# Greasy helices with a charged rim: binding a SEC7 domain

The target is a SEC7 domain-containing protein from Bilateria; SEC7 domains are best known for switching on Arf-family GTPases. The site poses a mixed chemical problem. Its helices present nonpolar and aromatic side chains, among them F91, L92, F95, I111, M115 and A119, while charges sit close by: R96 and R106 are positive, D112 and E116 negative. A binder must cover the greasy surface without leaving those charges unanswered.

Target sequence: MSVNYEAVSQREELFKKGCDIFNQDPKKGLQFLIDNNLVHQEAEDVAQFFHSYQDVLDKTVIGDFLAENTKYHKEVMNVYFDQLDFNKMDFLAAFRKFLAGCHLPREATKIDRLMEKFAARYCECNSNLGIFASDDAAYVKKKRTKEDFIKMNRGINDGRDLPEEFLSKIYDEIENEEIKL

The binder is a 75-residue minibinder that meets this site mainly through helices 1, 3 and 4.

Starting design: MSFREKWRKIFSQLIKSYDGLTDEELRERYGFDDDDDDEDEERALETGFRILAEVAGFDDEQLENFLDHWRARMR

Structure prediction before any mutation:
């Protein structure tokens, strides 16, 4: 089936119009794009629209939209920012990447909401850096103390390791409170 | 982790990196290592947000509105 070049041109004109409306009134612009089947209403599709058209969409309008305090807008916000990967990235570089597709709005509560999402995403991507490991470190430390106990006791006997089975048994008995001192 | 504790840990690293401070200079200026003094924590968090506001290109009004809201939230 051949492509209708007139229909393609009309679709491009409608898309440009929808972006222009979005930059003036994001609710109306998004509805126009949805009504014309140019963007789907699901959060994933809206987030992808924002990522794909950053060069034509007003980044302050995007930031303002993402920071709205509704269930729908929060869902779009989460999908949008969860696509950013900050793994092993310096915090300042990550913040610049966070702002590459959206600017912070002027309302303080919206700024706060976006900043909290950024911090949460950064921590999620960099959980192994130790700056957020206090609770996880307690859990991991409990699991690893037996191995560390065995390793720490190696070499105490003048270059001869104590039997690992013996050390393991002692650790397990202390853990289960079977040794009464 | 609380909002305050999360941002305090992030901002200690940010301030150190942004201003090129040694660990001693960071401790001397902001008190990160010595006490969980609320004044030191608030000053450090405010400094961190000022750095991020500078990067984000905030004007003075945006910065003051944000800091006032954030201070109210911390109380």
């Amino acid at each position: 089936m051949s492509v209708n070049y007139e229909a393609v041109s009309q679709r491009e004109e409608l898309f440009k119009k929808g972006c222009d409306i979005f930059n003036q009134d994001p609710k109306k612009g998004l509805q126009f794009l949805i009504d014309n089947n140019l963007v789907h209403q699901e959060a994933e599709d809206v987030a992808q629209f924002f990522h794909s058209y950053q060069d034509v969409l007003d980044k302050t309008v995007i930031g303002d939209f993402l920071a709205e305090n509704t269930k729908y807008h929060k869902e779009v916000m989460n999908v949008y920012f969860d696509q950013l990967d900050f793994n092993k990235m310096d915090f300042l570089a990550a913040f610049r990447k966070f702002l590459a597709g959206c600017h912070l709005p002027r309302e303080a509560t919206k700024i706060d909401r976006l900043m909290e999402k950024f911090a949460a995403r950064y921590c999620e991507c960099n959980s192994n850096l130790g700056i957020f490991a206090s609770d996880d470190a307690a859990y991991v430390k409990k699991k690893r103390t037996k191995e560390d106990f065995i390793k720490m006791n190696r070499g105490i006997n003048d270059g001869r390791d104590l039997p690992e089975e013996f050390l393991s048994k002692i650790y397990d008995e202390i853990e289960n409170e079977e040794i009464k001192l | 982790m609380s909002f305050r504790e999360k941002w305090r840990k992030i901002f200690s690293q940010l301030i150190k990196s942004y201003d090129g401070l040694t660990d001693e200079e960071l401790r001397e200026r902001y008190g990160f290592d010595d006490d969980d003094d609320d004044e030191d924590e608030e000053r450090a968090l405010e400094t961190g947000f000022r750095i991020l506001a500078e990067v984000a290109g905030f004007d003075d009004e945006q910065l003051e509105n944000f800091l006032d809201h954030w201070r109210a939230r911390m109380r």

Each mutant is built on the best design so far and replaces it only if it is predicted to bind better. Structures and binding changes alike are computed, and no measurement has confirmed them.

## Helix 1, helix 3 and the R106 edge

The first mutant combines W7L, K9N and V55Y in the binder. W7, on helix 1, packs against the target's M115 and A119; V55, on helix 3, lies against F95 and R96; K9 has no steady contact. Together, the mutations are predicted to compromise affinity for the target severely, so the starting design stays in place. The model gives no reliable placement for the new side chains. One plausible cost is the aromatic surface lost with W7, though the three changes cannot be separated.

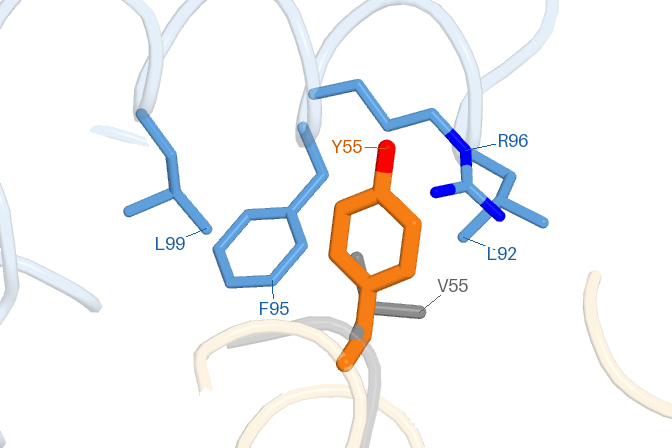
V55Y modelled on the earlier pose, with the old side chain in gray, the new one in orange and the target's L92, F95, R96 and L99 in blue. Here and below, any dashes link polar atoms that lie close in one sampled model; some don't hold up in repeat predictions, and the text doesn't count them.

The next mutant carries Q13H, F58M and D59F. Q13 makes no steady contact, F58 sits in a loop against L104 and I111, and D59 forms a salt bridge with the target's R106. Under this trio, the affinity of the binder is expected to move downward, and the design is left unchanged. The new contacts cannot be read with confidence. D59F removes a negative charge that faces an arginine, which may contribute.

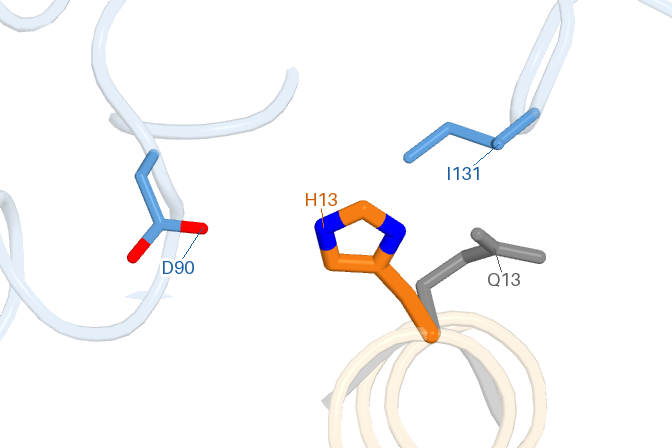
Q13H modelled on the earlier pose, near the target's D90 and I131.

R29E reverses a charge on helix 2, at a residue with no steady target contact. It is predicted to be on par with the best design so far, and is not adopted. E29 also makes no steady contact, although the pose shifts. A neutral result is plausible for a side chain outside the interface.

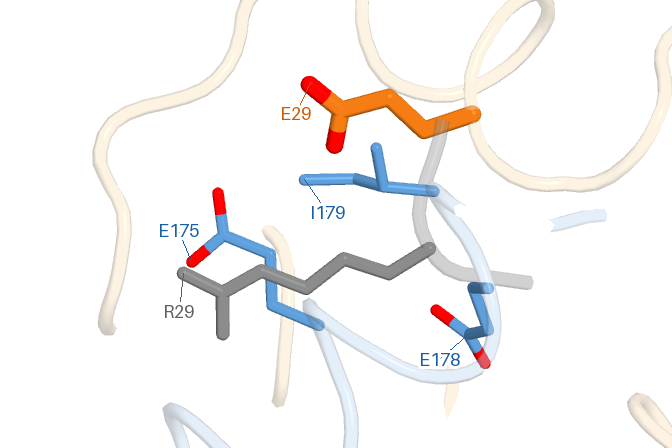
R29E, with the target's E175, E178 and I179.

Another mutant joins K6L, V55W and H69F. K6 only grazes A119, A120 and C123; V55 covers F95 and R96; H69, on helix 4, packs against A108, T109 and D112. The combination is predicted to be detrimental to binding the target, relative to the best design so far, which therefore stands. No dependable pose shows where the new side chains go. H69F gives up a polar group beside T109 and D112, a possible but unproven part of the loss.

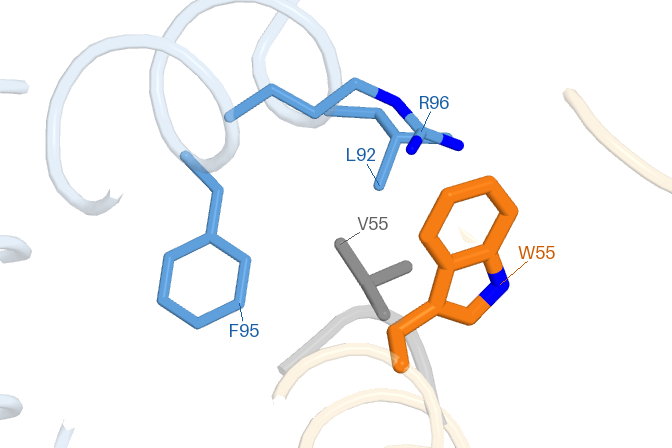
V55W modelled on the earlier pose, with the target's L92, F95 and R96.

F3Y, L14I and A56M come together next. F3 packs against E116, L14 against F91 and L92, and the small A56 against F95. Relative to the best design so far, this mutant is predicted to bind worse, and none of its mutations is kept. Its contacts are not resolved confidently. Methionine may be too bulky where alanine meets F95, but the other two changes could matter as well.

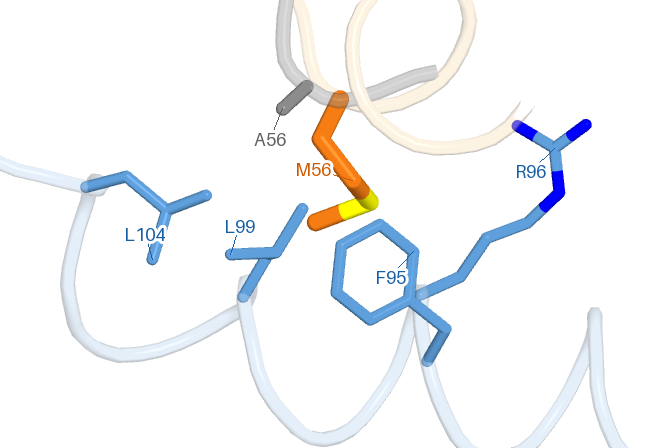
A56M modelled on the earlier pose, with the target's F95, R96, L99 and L104.

## Helix 4 beside R106, and the aromatic contacts

Q62I acts alone on helix 4, where Q62 packs against the target's R106. The variant is predicted to leave this binder just as able to bind the target, so Q62 remains. I62 makes only slight contact with I111, and the pose shifts: L52 leaves F91, and D59 loses its salt bridge with R106. These losses would suggest a penalty, so the contacts do not explain the neutral prediction.

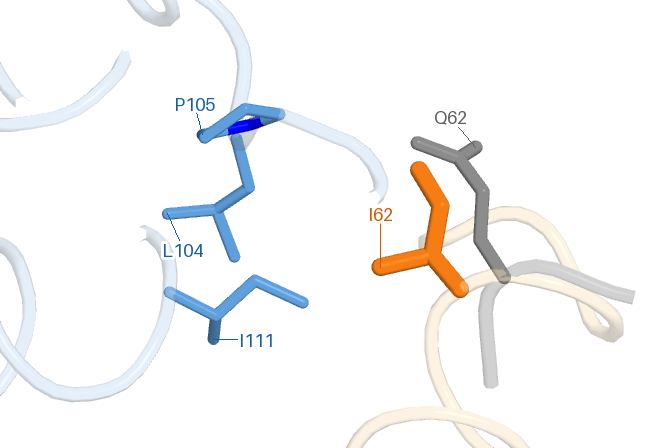
Q62I, with the target's L104, P105 and I111.

The following mutant holds F3L, A56T and F66G. F3 touches E116, A56 touches F95, and F66, on helix 4, packs against I111 and M115. The set is predicted to compromise affinity for the target by a wide margin, and the design does not change. The interface is too uncertain to list new contacts. Glycine has no side chain to replace the F66 ring, which could account for much of the damage, although the mutations are not isolated.

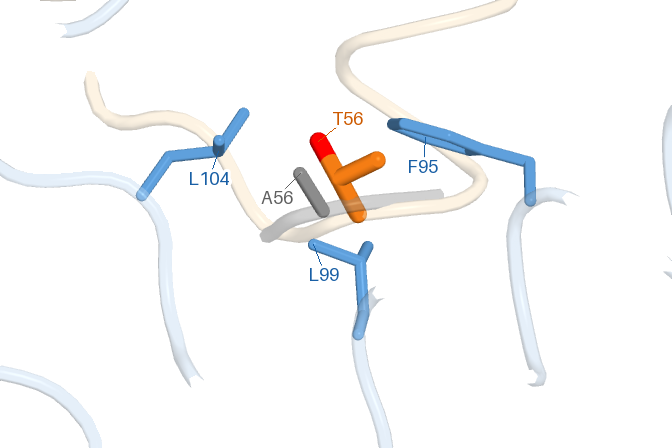
A56T modelled on the earlier pose, with the target's F95, L99 and L104.

W7L returns, now with D59W and E61D. W7 packs against M115 and A119, while D59 and E61 each form a salt bridge with R106. Under these changes, the affinity of the binder is predicted to move downward, and all three are dropped. Again the new arrangement is unclear. D59W takes away one of the two negative charges facing R106, a reasonable suspect among three.

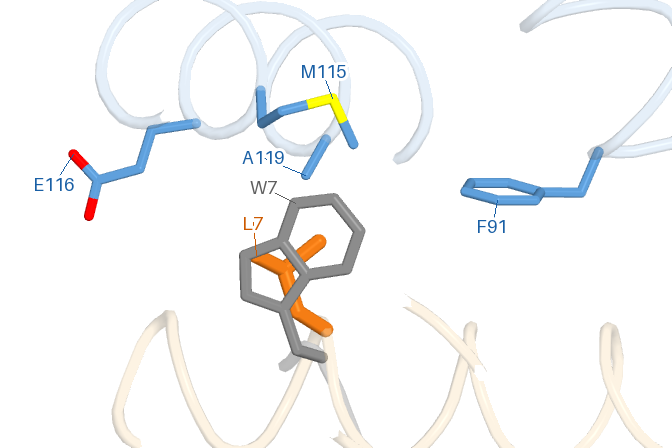
W7L modelled on the earlier pose, with the target's F91, M115, E116 and A119.

K6Y, A56L and F58Y make up another mutant. K6 grazes A119, A120 and C123, A56 packs against F95, and F58 against L104 and I111. The result is predicted to be a much poorer binder than the best design so far, which is retained. The model cannot settle the new contacts. F58Y puts a hydroxyl near nonpolar L104 and I111, one possible cost among several.

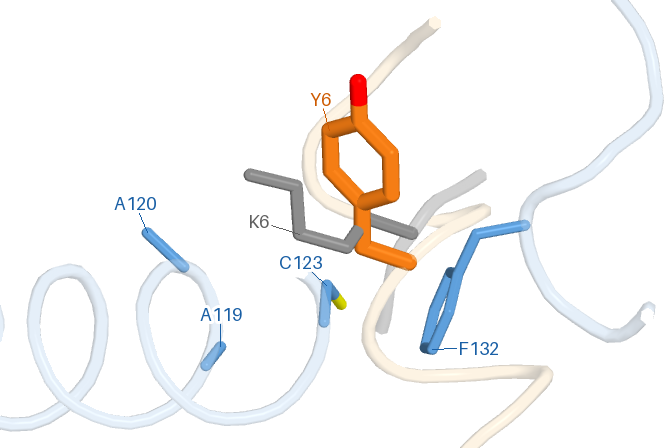
K6Y modelled on the earlier pose, with the target's A119, A120, C123 and F132.

## From C123 across D112 to L104

Here F3Y and K6F are paired with D19Y. F3 packs against E116, K6 barely reaches A119, A120 and C123, and D19 has no steady contact. The combination is predicted to be beneficial for binding the target, relative to the best design so far, and all three mutations are carried forward. Y3 now hydrogen-bonds with D112 while still packing against E116, and F6 covers A119, Y122, C123 and L129. W7 gains F91, although L14 loses F91 and L52 loses M115; Y19 touches nothing steadily. Replacing a charged lysine with an aromatic ring suits this nonpolar patch, but the gain belongs to the set.

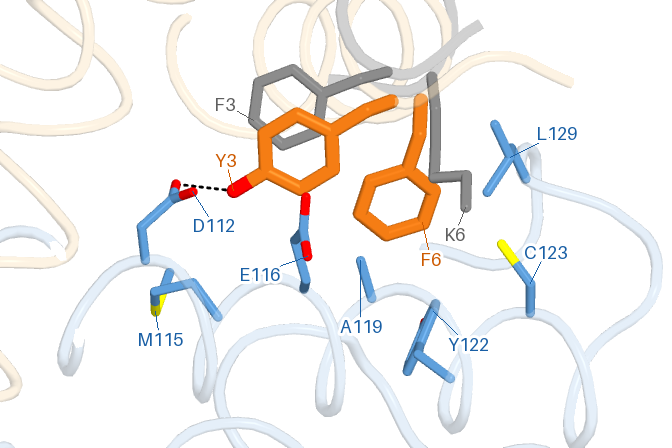
K6F and F3Y, with the target's D112, M115, E116, A119, Y122, C123 and L129.

Q62W changes the residue beside R106 again, this time by itself. Relative to the best design so far, it is predicted to bind worse, and Q62 stays. W62 moves to L104, F58 loses I111, and H69 loses D112. Losing R106 is not a sufficient explanation, since Q62I loses it too; tryptophan's bulk may be what disturbs the neighbors.

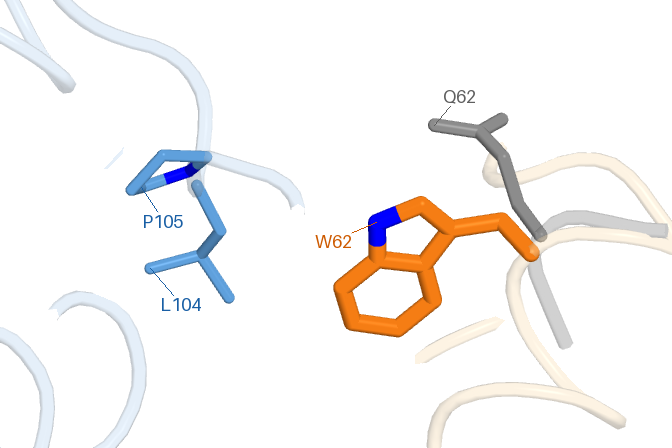
Q62W, with the target's L104 and P105.

R43L, F58L and H69Y arrive together. R43, on helix 3, has no steady contact; F58 packs against L104 and I111; H69 packs against A108, T109 and D112. This variant is predicted to leave the binder better able to bind the target, and its three mutations join the design. L58 keeps L104 but not I111, Y69 holds the same three residues as H69, and A56 gains L104. Tyrosine offers both an aromatic ring and a polar hydroxyl for this mixed patch, a plausible but not isolated benefit.

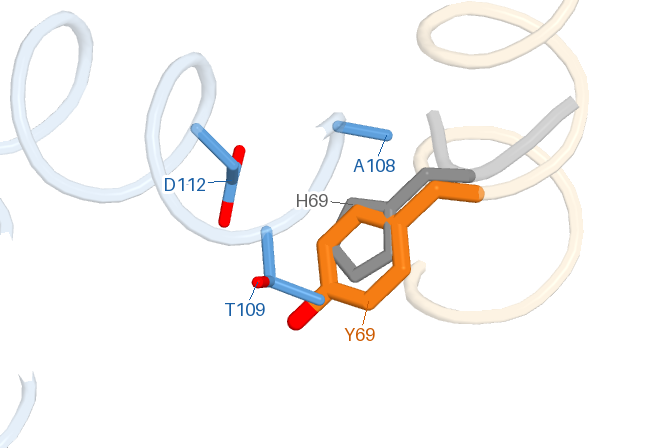
H69Y, with the target's A108, T109 and D112.

## Helix 2, at the periphery

Y30A trims a helix 2 residue that makes no steady target contact. The mutation is predicted to compromise affinity for the target, and Y30 is kept. Yet the shifted pose gains contacts: A30 with I170, I10 with Y122, and F32 with F166. The contacts therefore do not explain the loss.

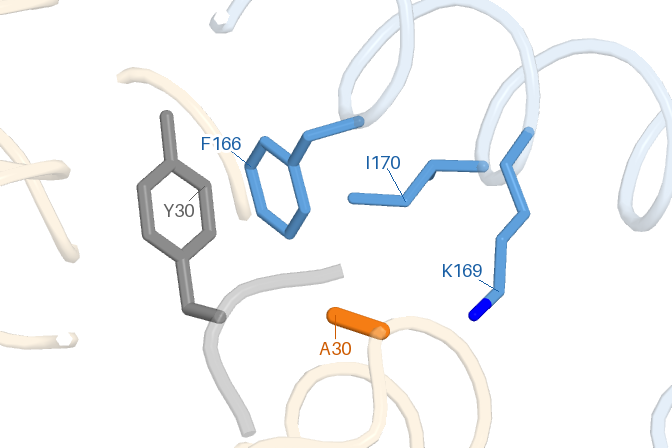
Y30A, with the target's F166, K169 and I170.

L26Q changes another helix 2 residue without a steady contact. Under L26Q, the affinity of this binder is not expected to move, and L26 remains. Q26 also stays clear of the target, while the shifted pose brings Q13 onto I131. That extra contact appears to add little.

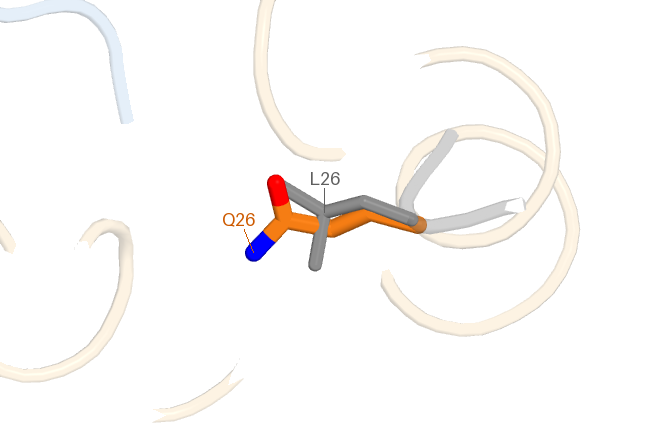
L26Q, with no target residue close enough to be drawn.

## Back to F91 and F95

One mutant unites R27E, D34E and L52V. R27 and D34 have no steady contacts, while L52, on helix 3, packs against F91 and F95. It is predicted to be a poorer binder than the best design so far, and nothing is carried over. The pose differs: V52 touches F95 and M115 but not F91, and E27 and E34 make no steady contact. Valine's smaller nonpolar surface may hurt, though R27E also reverses a charge.

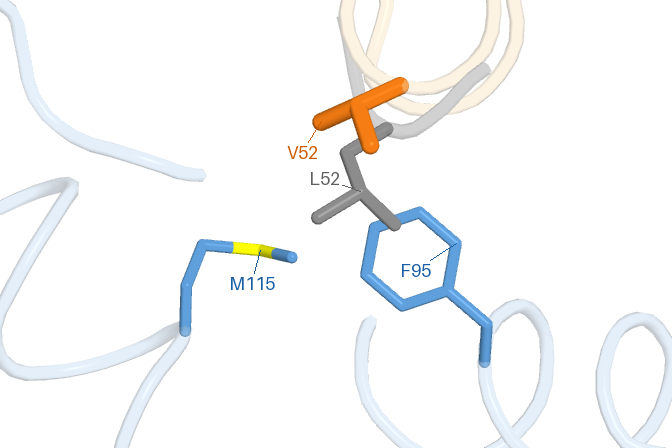
L52V, with the target's F95 and M115.

I10M is a single mutation on helix 1, where I10 packs against F91. It is predicted to be beneficial for binding the target, relative to the best design so far, and M10 enters the design. M10 keeps F91 and adds Y122 and L129. V55 gains L92, while W7 loses A119 and L52 loses F91. Methionine's longer, flexible nonpolar side chain plausibly suits this surface.

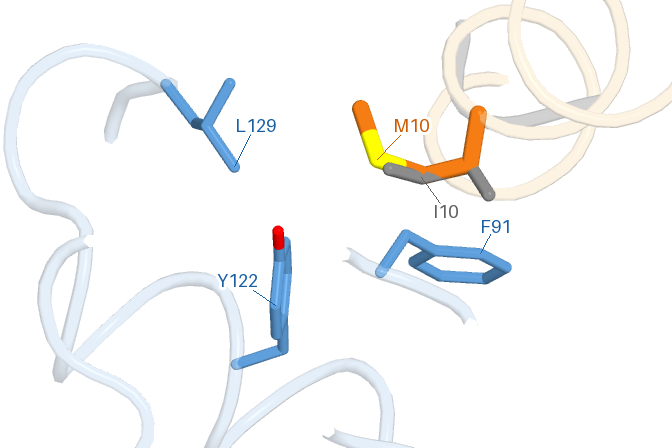
I10M, with the target's F91, Y122 and L129.

The best design overall is this I10M mutant, which also carries F3Y, K6F, D19Y, R43L, F58L and H69Y. It is predicted to bind far better than the starting design.

Final design: MSYREFWRKMFSQLIKSYYGLTDEELRERYGFDDDDDDEDEELALETGFRILAEVAGLDDEQLENFLDYWRARMR

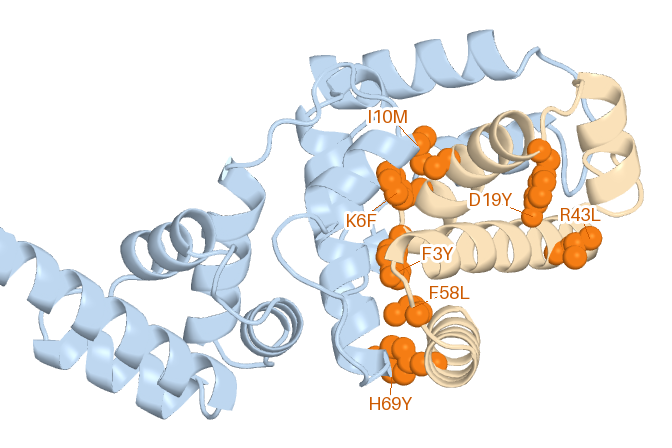
The whole final complex, with the target in pale blue, the binder in pale orange and the side chains that differ from the start as orange spheres.

## What this target wants from a binder

The predictions favor a helix 1 that is largely nonpolar where it meets the target. Position 10 gives the clearest lesson, because I10M was tested alone: a long, flexible nonpolar side chain suits F91, Y122 and L129. Position 6 seems to want phenylalanine against A119, Y122 and C123; leucine and tyrosine appear only in losing combinations. Tyrosine at position 3 can hydrogen-bond with D112, but F3Y occurs in both a losing and a winning set, so its own value remains open. W7 is best kept, as both sets containing W7L are predicted to fare worse.

On helix 3, the predictions favor leaving V55, A56 and L52 alone. Every set that enlarges V55 or A56, or shortens L52, loses, though none isolates the cause. Around L104, leucine at position 58 belongs to a winning set, while methionine and tyrosine belong to losing ones.

Near the charges, it seems prudent to keep D59 and E61 facing R106, and R73 facing D112 and E116, although R73 was never varied. Q62 tolerates isoleucine but not tryptophan in the predictions. Position 69 appears to favor tyrosine, which meets A108, T109 and D112, over phenylalanine, again only from combinations. F66 should probably keep its ring against I111 and M115. Finally, residues without target contacts are not all free to change: R29E and L26Q look neutral, but Y30A does not.